# Varying a nanobody against a bacterial acyltransferase

The target was 1-acyl-sn-glycerol-3-phosphate acyltransferase from Acidobacteriota.

Target sequence: MVNLLAPPASISSTFARSGLSQAKEYQPVPPAFHQPRGWAWRALGRRYLELAGWRIEGAFPADPKYVLIVAPHTSNWDFVVGVAVAFAVELRASWLGKHSLFRAPFGSFLRWLGGIPVDRSASHGVVGACVHAFESAPALMLALAPEGTRKGASQWKSGFYRIAVAARVPILPVGFDYREHVIRLMPLFHPSGDLDRDLPLIQALYEHVHGLRERPAAS

Starting nanobody, numbered sequentially along the chain: QVQLVESGGGLVQPGGSLRLSCAASGFTISDYMMTWVRQAPGKGPEWIADILGTTIIIRDDSTKGRFTISRDNAKNTLYLQMTSLKPEDTALYYCTALYIIRGSGGPALDYRGPGTQVTVSS

Computed backbone of the complex, before any changes:
Amino acid sequence: MVNLLAPPASISSTFARSGLSQAKEYQPVPPAFHQPRGWAWRALGRRYLELAGWRIEGAFPADPKYVLIVAPHTSNWDFVVGVAVAFAVELRASWLGKHSLFRAPFGSFLRWLGGIPVDRSASHGVVGACVHAFESAPALMLALAPEGTRKGASQWKSGFYRIAVAARVPILPVGFDYREHVIRLMPLFHPSGDLDRDLPLIQALYEHVHGLRERPAAS
Amino acid sequence: QVQLVESGGGLVQPGGSLRLSCAASGFTISDYMMTWVRQAPGKGPEWIADILGTTIIIRDDSTKGRFTISRDNAKNTLYLQMTSLKPEDTALYYCTALYIIRGSGGPALDYRGPGTQVTVSS
């Protein structure tokens, strides 16, 4: 009888000789953001990161509440990489999705991944919904993409900053560097309240982070 | 009872100016994140500017430099000064108030006024 859930010993020794025994060390996430999903999902996330050559630099801060921004956002693969990280380190991160994506049957799956449905047609409701979420939970890591794409050009929007200021939470800058295959967790950025001062400082953290599709530098 | 009432809209020619007012009652606007939002017919809501304490955040588009948000705490009134108006600025303009409960798990409250129409036509 073959146990299909466990690798045979010969497969394990083959992986050891191929260098797979050099497993990457994954820093544990803070307890407030730990979400175990089972060993299989953790192994799947770690396997994806290892086969694709991704490594994580930095650590998730112990702070209980912050906005997490991911840039540059040049590919739909950014979501796949993000999910792989969340599985690999058993991370509880929340993200916003168009509420129509959360219809049955996929709604439960997307919420399990941390998705929060939002109605983007509501007036000012996205910022208010995010502030409510931050105030209603003892801990919340809310992932946002700071860039929008108009006419093929990447442009930073102020939505993540408005949310961080209104909720009085810091910003965790995260870079997906597709050239070096590094997920870079940078130090928390504390908004001063002056967007014209702060936005260039935040953007400067990303000057050496390369997206999947290399774009010309913003002028 | 919490209430927001906008005024100051109307018909104006391109290049003109308007000052919108949002009079608040039932709460102190300096404790809230106050926001101007506009909604053109057939389009979704579009935020313009926020003010919270001394912090001002303005939409980074063609309205920057033309629109100025301010408030008068003594009159409990929010203002939007609009200059160099364009036909694209035609919309229903309304204010919102977001109550921010610092350091507690209390709810965030979001109030909205009925709006004032701004029409820019040649």

All structures and binding outcomes here were computed predictions, not laboratory measurements.

## Round 1: L98S

L98, in the binder's CDR3 loop, rested against target G128 and V131. L98S likely disfavored complex formation severely. The variant could not be placed reliably on the target, perhaps because serine was too short to replace leucine's packing with useful contacts of its own.

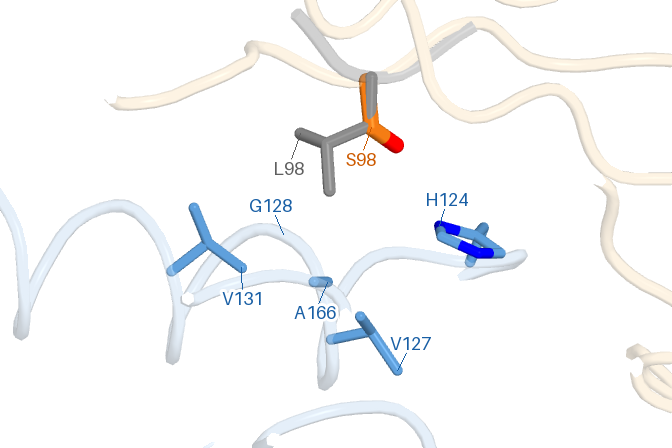
L98S overlaid on the earlier pose, with the old side chain gray, the new one orange, and target residues including G128 and V131 blue. Throughout, dashed lines are the polar contacts of just the one model drawn; the text goes by what most predictions agree on, which may be fewer bonds.

## Round 2: T55S/S104M

T55 in CDR2 lay against target G193, while S104 in CDR3 grazed target E135. My read on T55S/S104M was a large predicted loss in affinity. No dependable pose emerged, and neither change could be blamed individually.

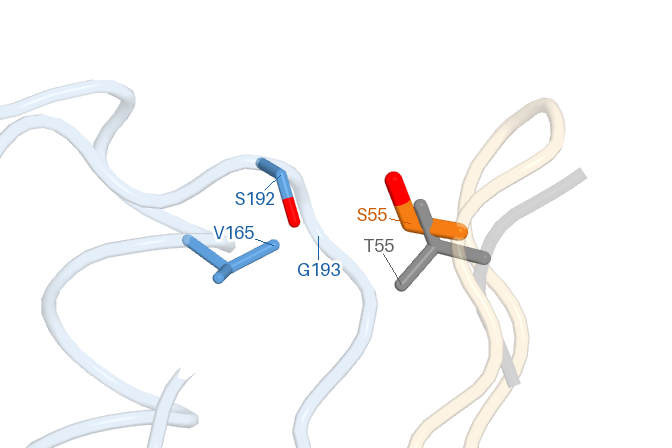
T55S beside target V165, S192 and G193.

## Round 3: G53P

G53 in CDR2 had no persistent target contact. The G53P variant was expected to bind more strongly than the starting design and became the running best. Proline made no persistent contact either, but its ring restricts the backbone and may have steadied a useful loop shape.

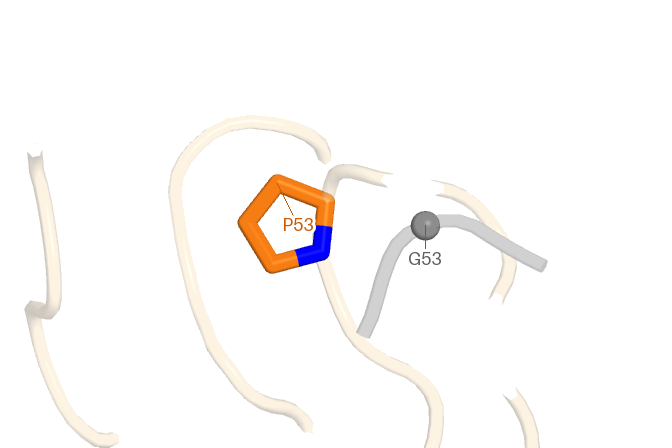
G53P, with no target residue near enough to draw.

## Round 4: I57N

I57 in CDR2 initially lay against target Y161 and R162, but in the running best it only brushed target G193. I57N likely hindered complex formation greatly. No reliable pose remained, which the loss of so light a contact did not explain.

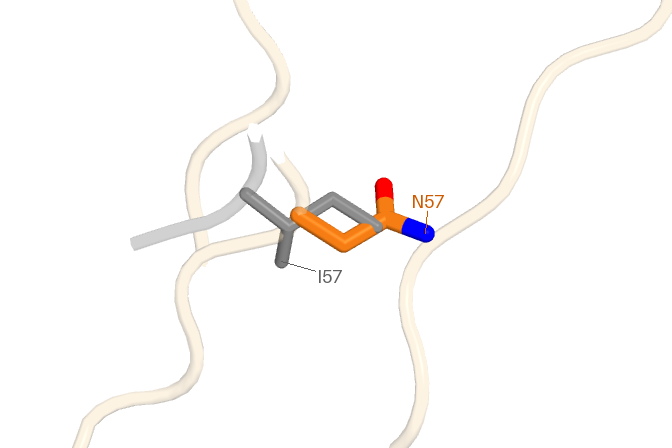
I57N overlaid on the earlier pose, with no target residue within drawing range.

## Round 5: G103Y/P107Q

Neither G103 nor P107 in CDR3 touched the target consistently. I read G103Y/P107Q as a predicted loss in affinity. Y103 reached target K65 and Q107 found no steady partner, while binder L98 lost its packing against target G128 and binder D110 its hydrogen bond to target H124. Either change might have shifted the loop.

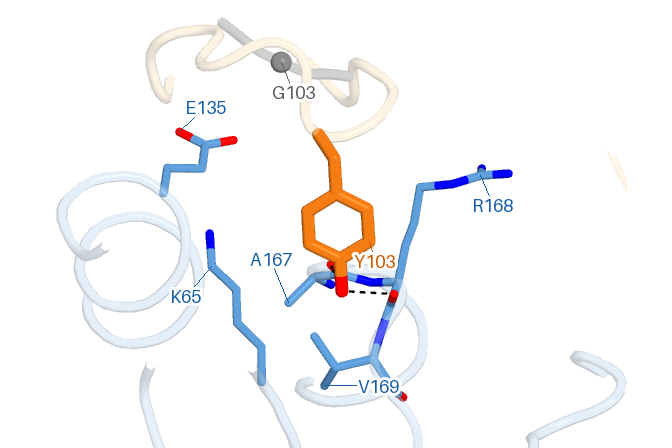
G103Y among target residues including K65, E135 and R168.

## Round 6: I100F

I100 in CDR3 sat against target A166. The I100F variant was expected to bind more weakly than the running best. Phenylalanine met the same residue, so the contacts offered no explanation, though its broad ring may have fitted less well.

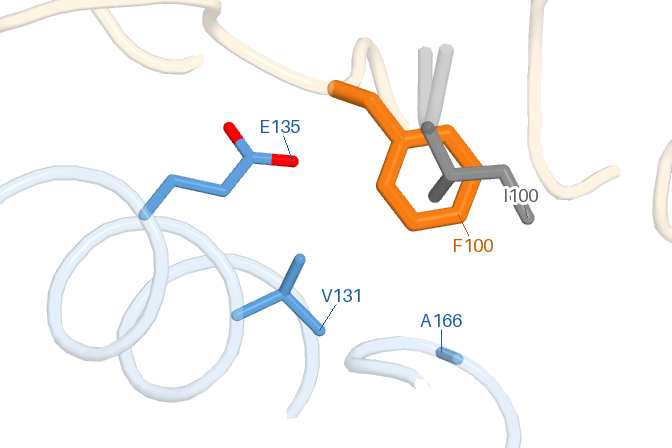
I100F near target V131, E135 and A166.

## Round 7: D50L

D50 in CDR2 formed a salt bridge with target R162. D50L likely disfavored complex formation heavily. The complex had no trustworthy pose, plausibly because leucine left the positive arginine without its negative partner.

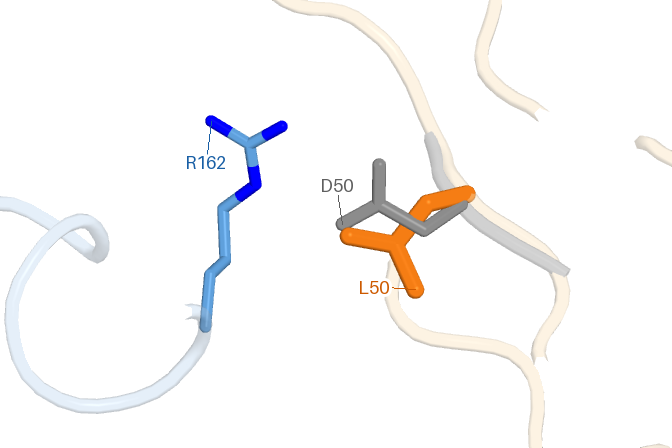
D50L overlaid on the earlier pose beside target R162.

## Round 8: I101G/A108L

In CDR3, I101 skimmed target E135 and A108 skimmed target H132. My read on I101G/A108L was a predicted gain in affinity, and both changes joined G53P in the running best. G101 made a backbone hydrogen bond to E135, and L108 packed against target H124, a contact that binder T96 lost. Glycine's flexibility or leucine's longer nonpolar reach could have helped, but their effects were not separated.

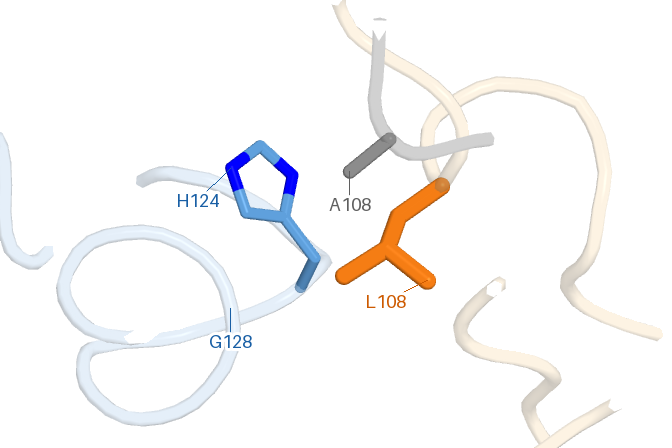
A108L near target H124 and G128, with the old binder overlaid on the new pose.

## Round 9: G101A

Binder G101 held target E135 through a backbone hydrogen bond. G101A likely left complex formation about unaffected, and glycine stayed. Alanine only grazed E135, binder T96 regained target H124, and binder R102 approached the likewise positive target R168. These shifts may have offset one another.

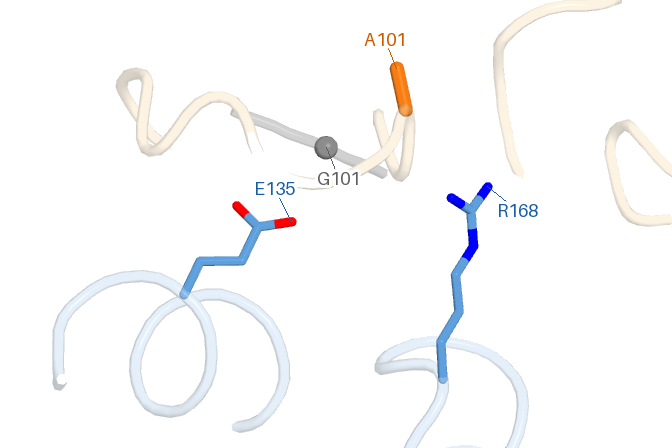
G101A beside target E135 and R168.

## Round 10: L98D

Binder L98 still rested against target G128 and V131. I read L98D as making no real difference to predicted affinity, and leucine was retained. Aspartate packed against target G125 and G128 and hydrogen-bonded to their backbone, which glycine leaves accessible. Elsewhere, binder M33, W47 and T96 gained packing, while binder K64 lost its salt bridge to target D196. The new contacts may have compensated for those surrendered.

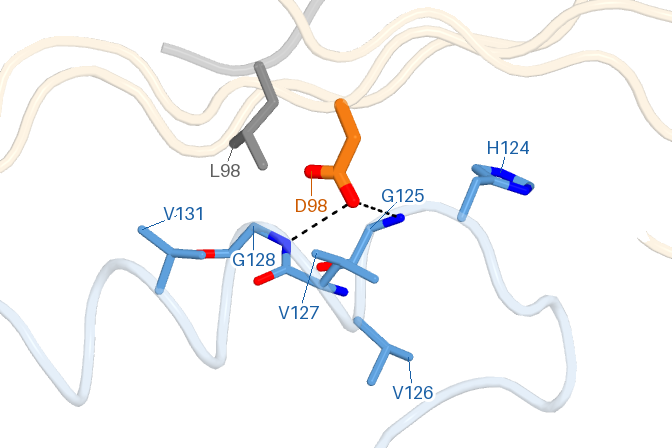
L98D among target residues including G125, G128 and V131.

## Round 11: M33Y

M33 in CDR1 lightly touched target V127, R162 and A166. The M33Y variant was predicted to bind more weakly than the running best. Yet tyrosine packed against target H124, V127 and A166 and made a backbone hydrogen bond to H124, while binder D110 bonded to target S123. Binder R102 also neared target R168, but the contacts gave no clear reason for the loss.

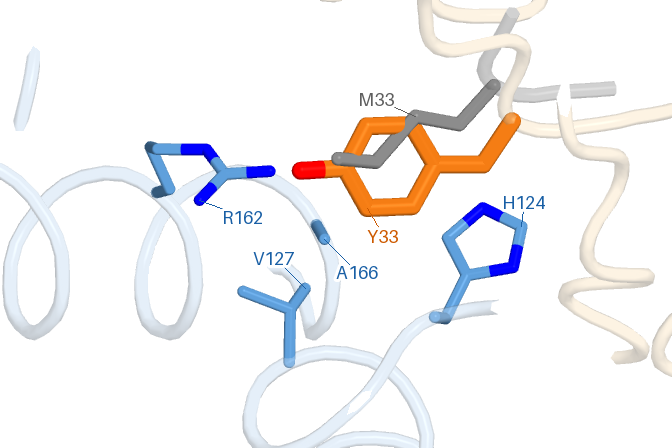
M33Y amid target H124, V127, R162 and A166.

## Round 12: I100E

In the running best, binder I100 made a backbone hydrogen bond to target R168. I100E likely disfavored complex formation sharply. No convincing pose was found. Despite the nearby arginine, glutamate may have been ill suited to a site beside the target's nonpolar A166 and acidic E135.

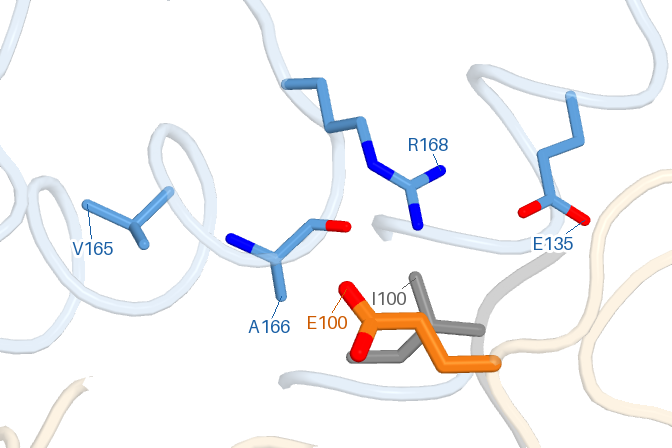
I100E near target E135, V165, A166 and R168.

## Round 13: M33L

Binder M33 still made only glancing contact with target V127, R162 and A166. My read on M33L was a steep fall in predicted affinity. The binder's placement became uncertain. Since tyrosine also fared poorly, this position may have depended on methionine's flexible, unbranched shape.

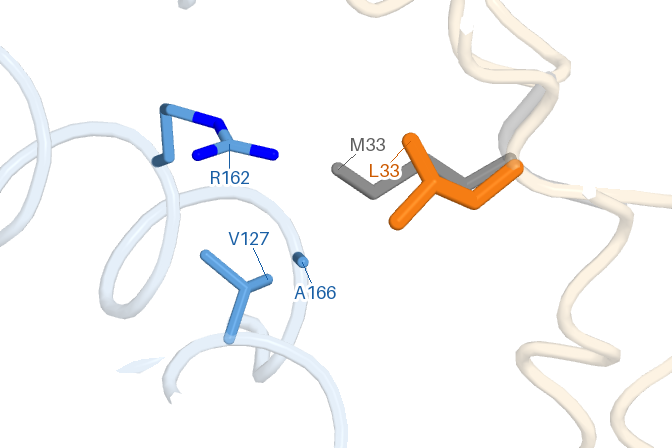
M33L beside target V127, R162 and A166.

## Round 14: I58L

I58 in CDR2 nestled against target Y161, R162, V165 and L195. The I58L variant was expected to bind far more strongly than the running best, and replaced it. Leucine kept those contacts except L195, while binder T96 regained target H124 and binder R102 neared target R168. Moving the side chain's branch outward may have improved the fit, although the contacts did not explain so large a gain.

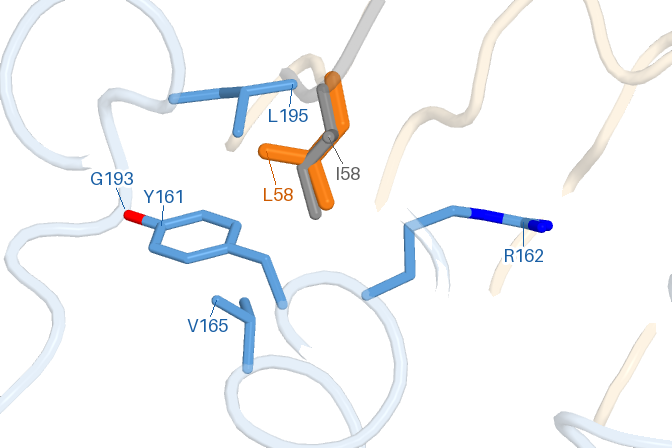
I58L among target residues including Y161, R162, V165 and L195.

## Round 15: D50E

Binder D50 remained paired with target R162. D50E likely disfavored complex formation strongly. Glutamate kept the salt bridge, but binder R59 lost its own to target D196. Binder L52 also met target A166, and binder R102 withdrew from target R168. The longer acid may have displaced CDR2, suggesting that reach mattered alongside charge.

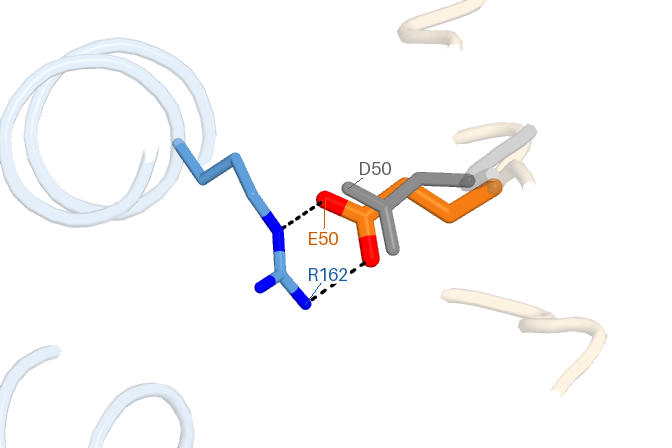
D50E beside target R162.

## Round 16: L98V/R102T

Binder L98 covered target V127, G128 and V131, while binder R102 sat near the like charge of target R168. I read L98V/R102T as a large predicted loss in affinity. Valine retained only G128, threonine brushed R168, and binder L108 lost its packing against G128. Reduced packing may have outweighed any relief of repulsion, though neither change was tested alone.

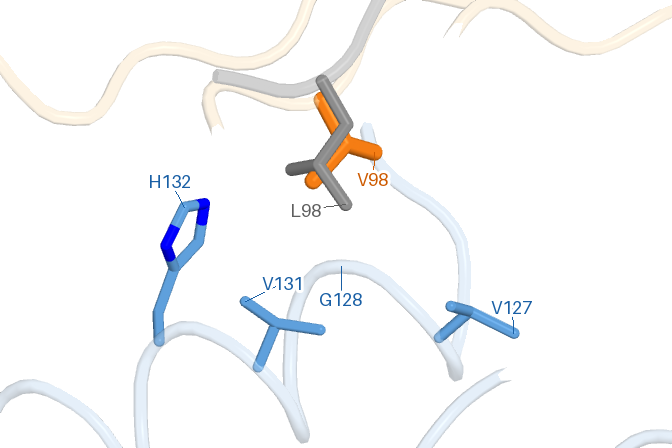
L98V near target V127, G128, V131 and H132.

## Round 17: G101N/S104N

Binder G101 made a backbone hydrogen bond to target E135, which binder S104 just reached. The G101N/S104N variant was predicted to bind on par with the running best and was not kept. Both contacts persisted, consistent with a backbone bond needing no particular side chain.

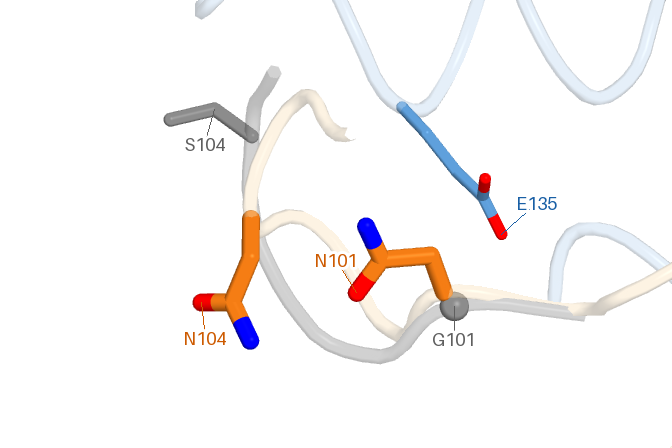
G101N/S104N beside target E135.

## What the predictions favored

The best design overall carried G53P/I58L/I101G/A108L and was predicted to bind far better than the start.

Final sequence: QVQLVESGGGLVQPGGSLRLSCAASGFTISDYMMTWVRQAPGKGPEWIADILPTTIILRDDSTKGRFTISRDNAKNTLYLQMTSLKPEDTALYYCTALYIGRGSGGPLLDYRGPGTQVTVSS

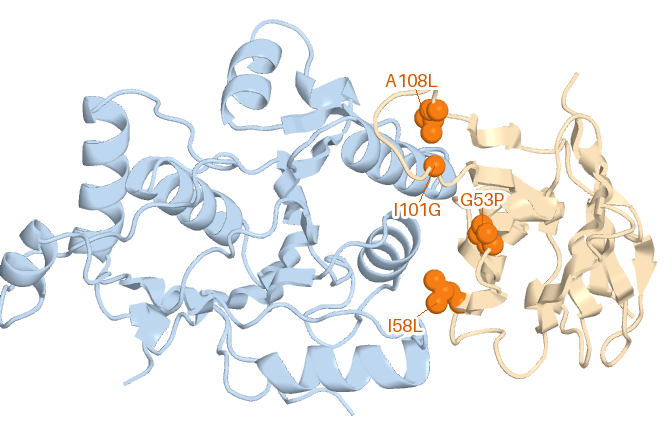
The final complex, with the target pale blue, the binder pale orange, and side chains differing from the start as orange spheres.

In CDR2, the predictions favored a short acid, D50, opposite target R162, and leucine at 58 against target Y161, R162 and V165. Proline at 53 helped without steady contact. Binder R59 and K64 formed salt bridges with target D196, and framework P45, W47 and R112 added packing, although none of these was varied.

In CDR3, they favored isoleucine at 100 against target A166 and a residue at 98 able to engage the target helix around G128, through either leucine's packing or aspartate's hydrogen bonds. L108, finally against target G128 and H132, was favored together with G101, though position 101 also tolerated alanine and, alongside S104N, asparagine.

The predictions argued against removing or lengthening the acid at 50, serine at 98, phenylalanine or glutamate at 100, and the replacements tried at the lightly contacting M33 and I57. Side-chain shape and reach appeared to matter more to this target than simply adding contacts.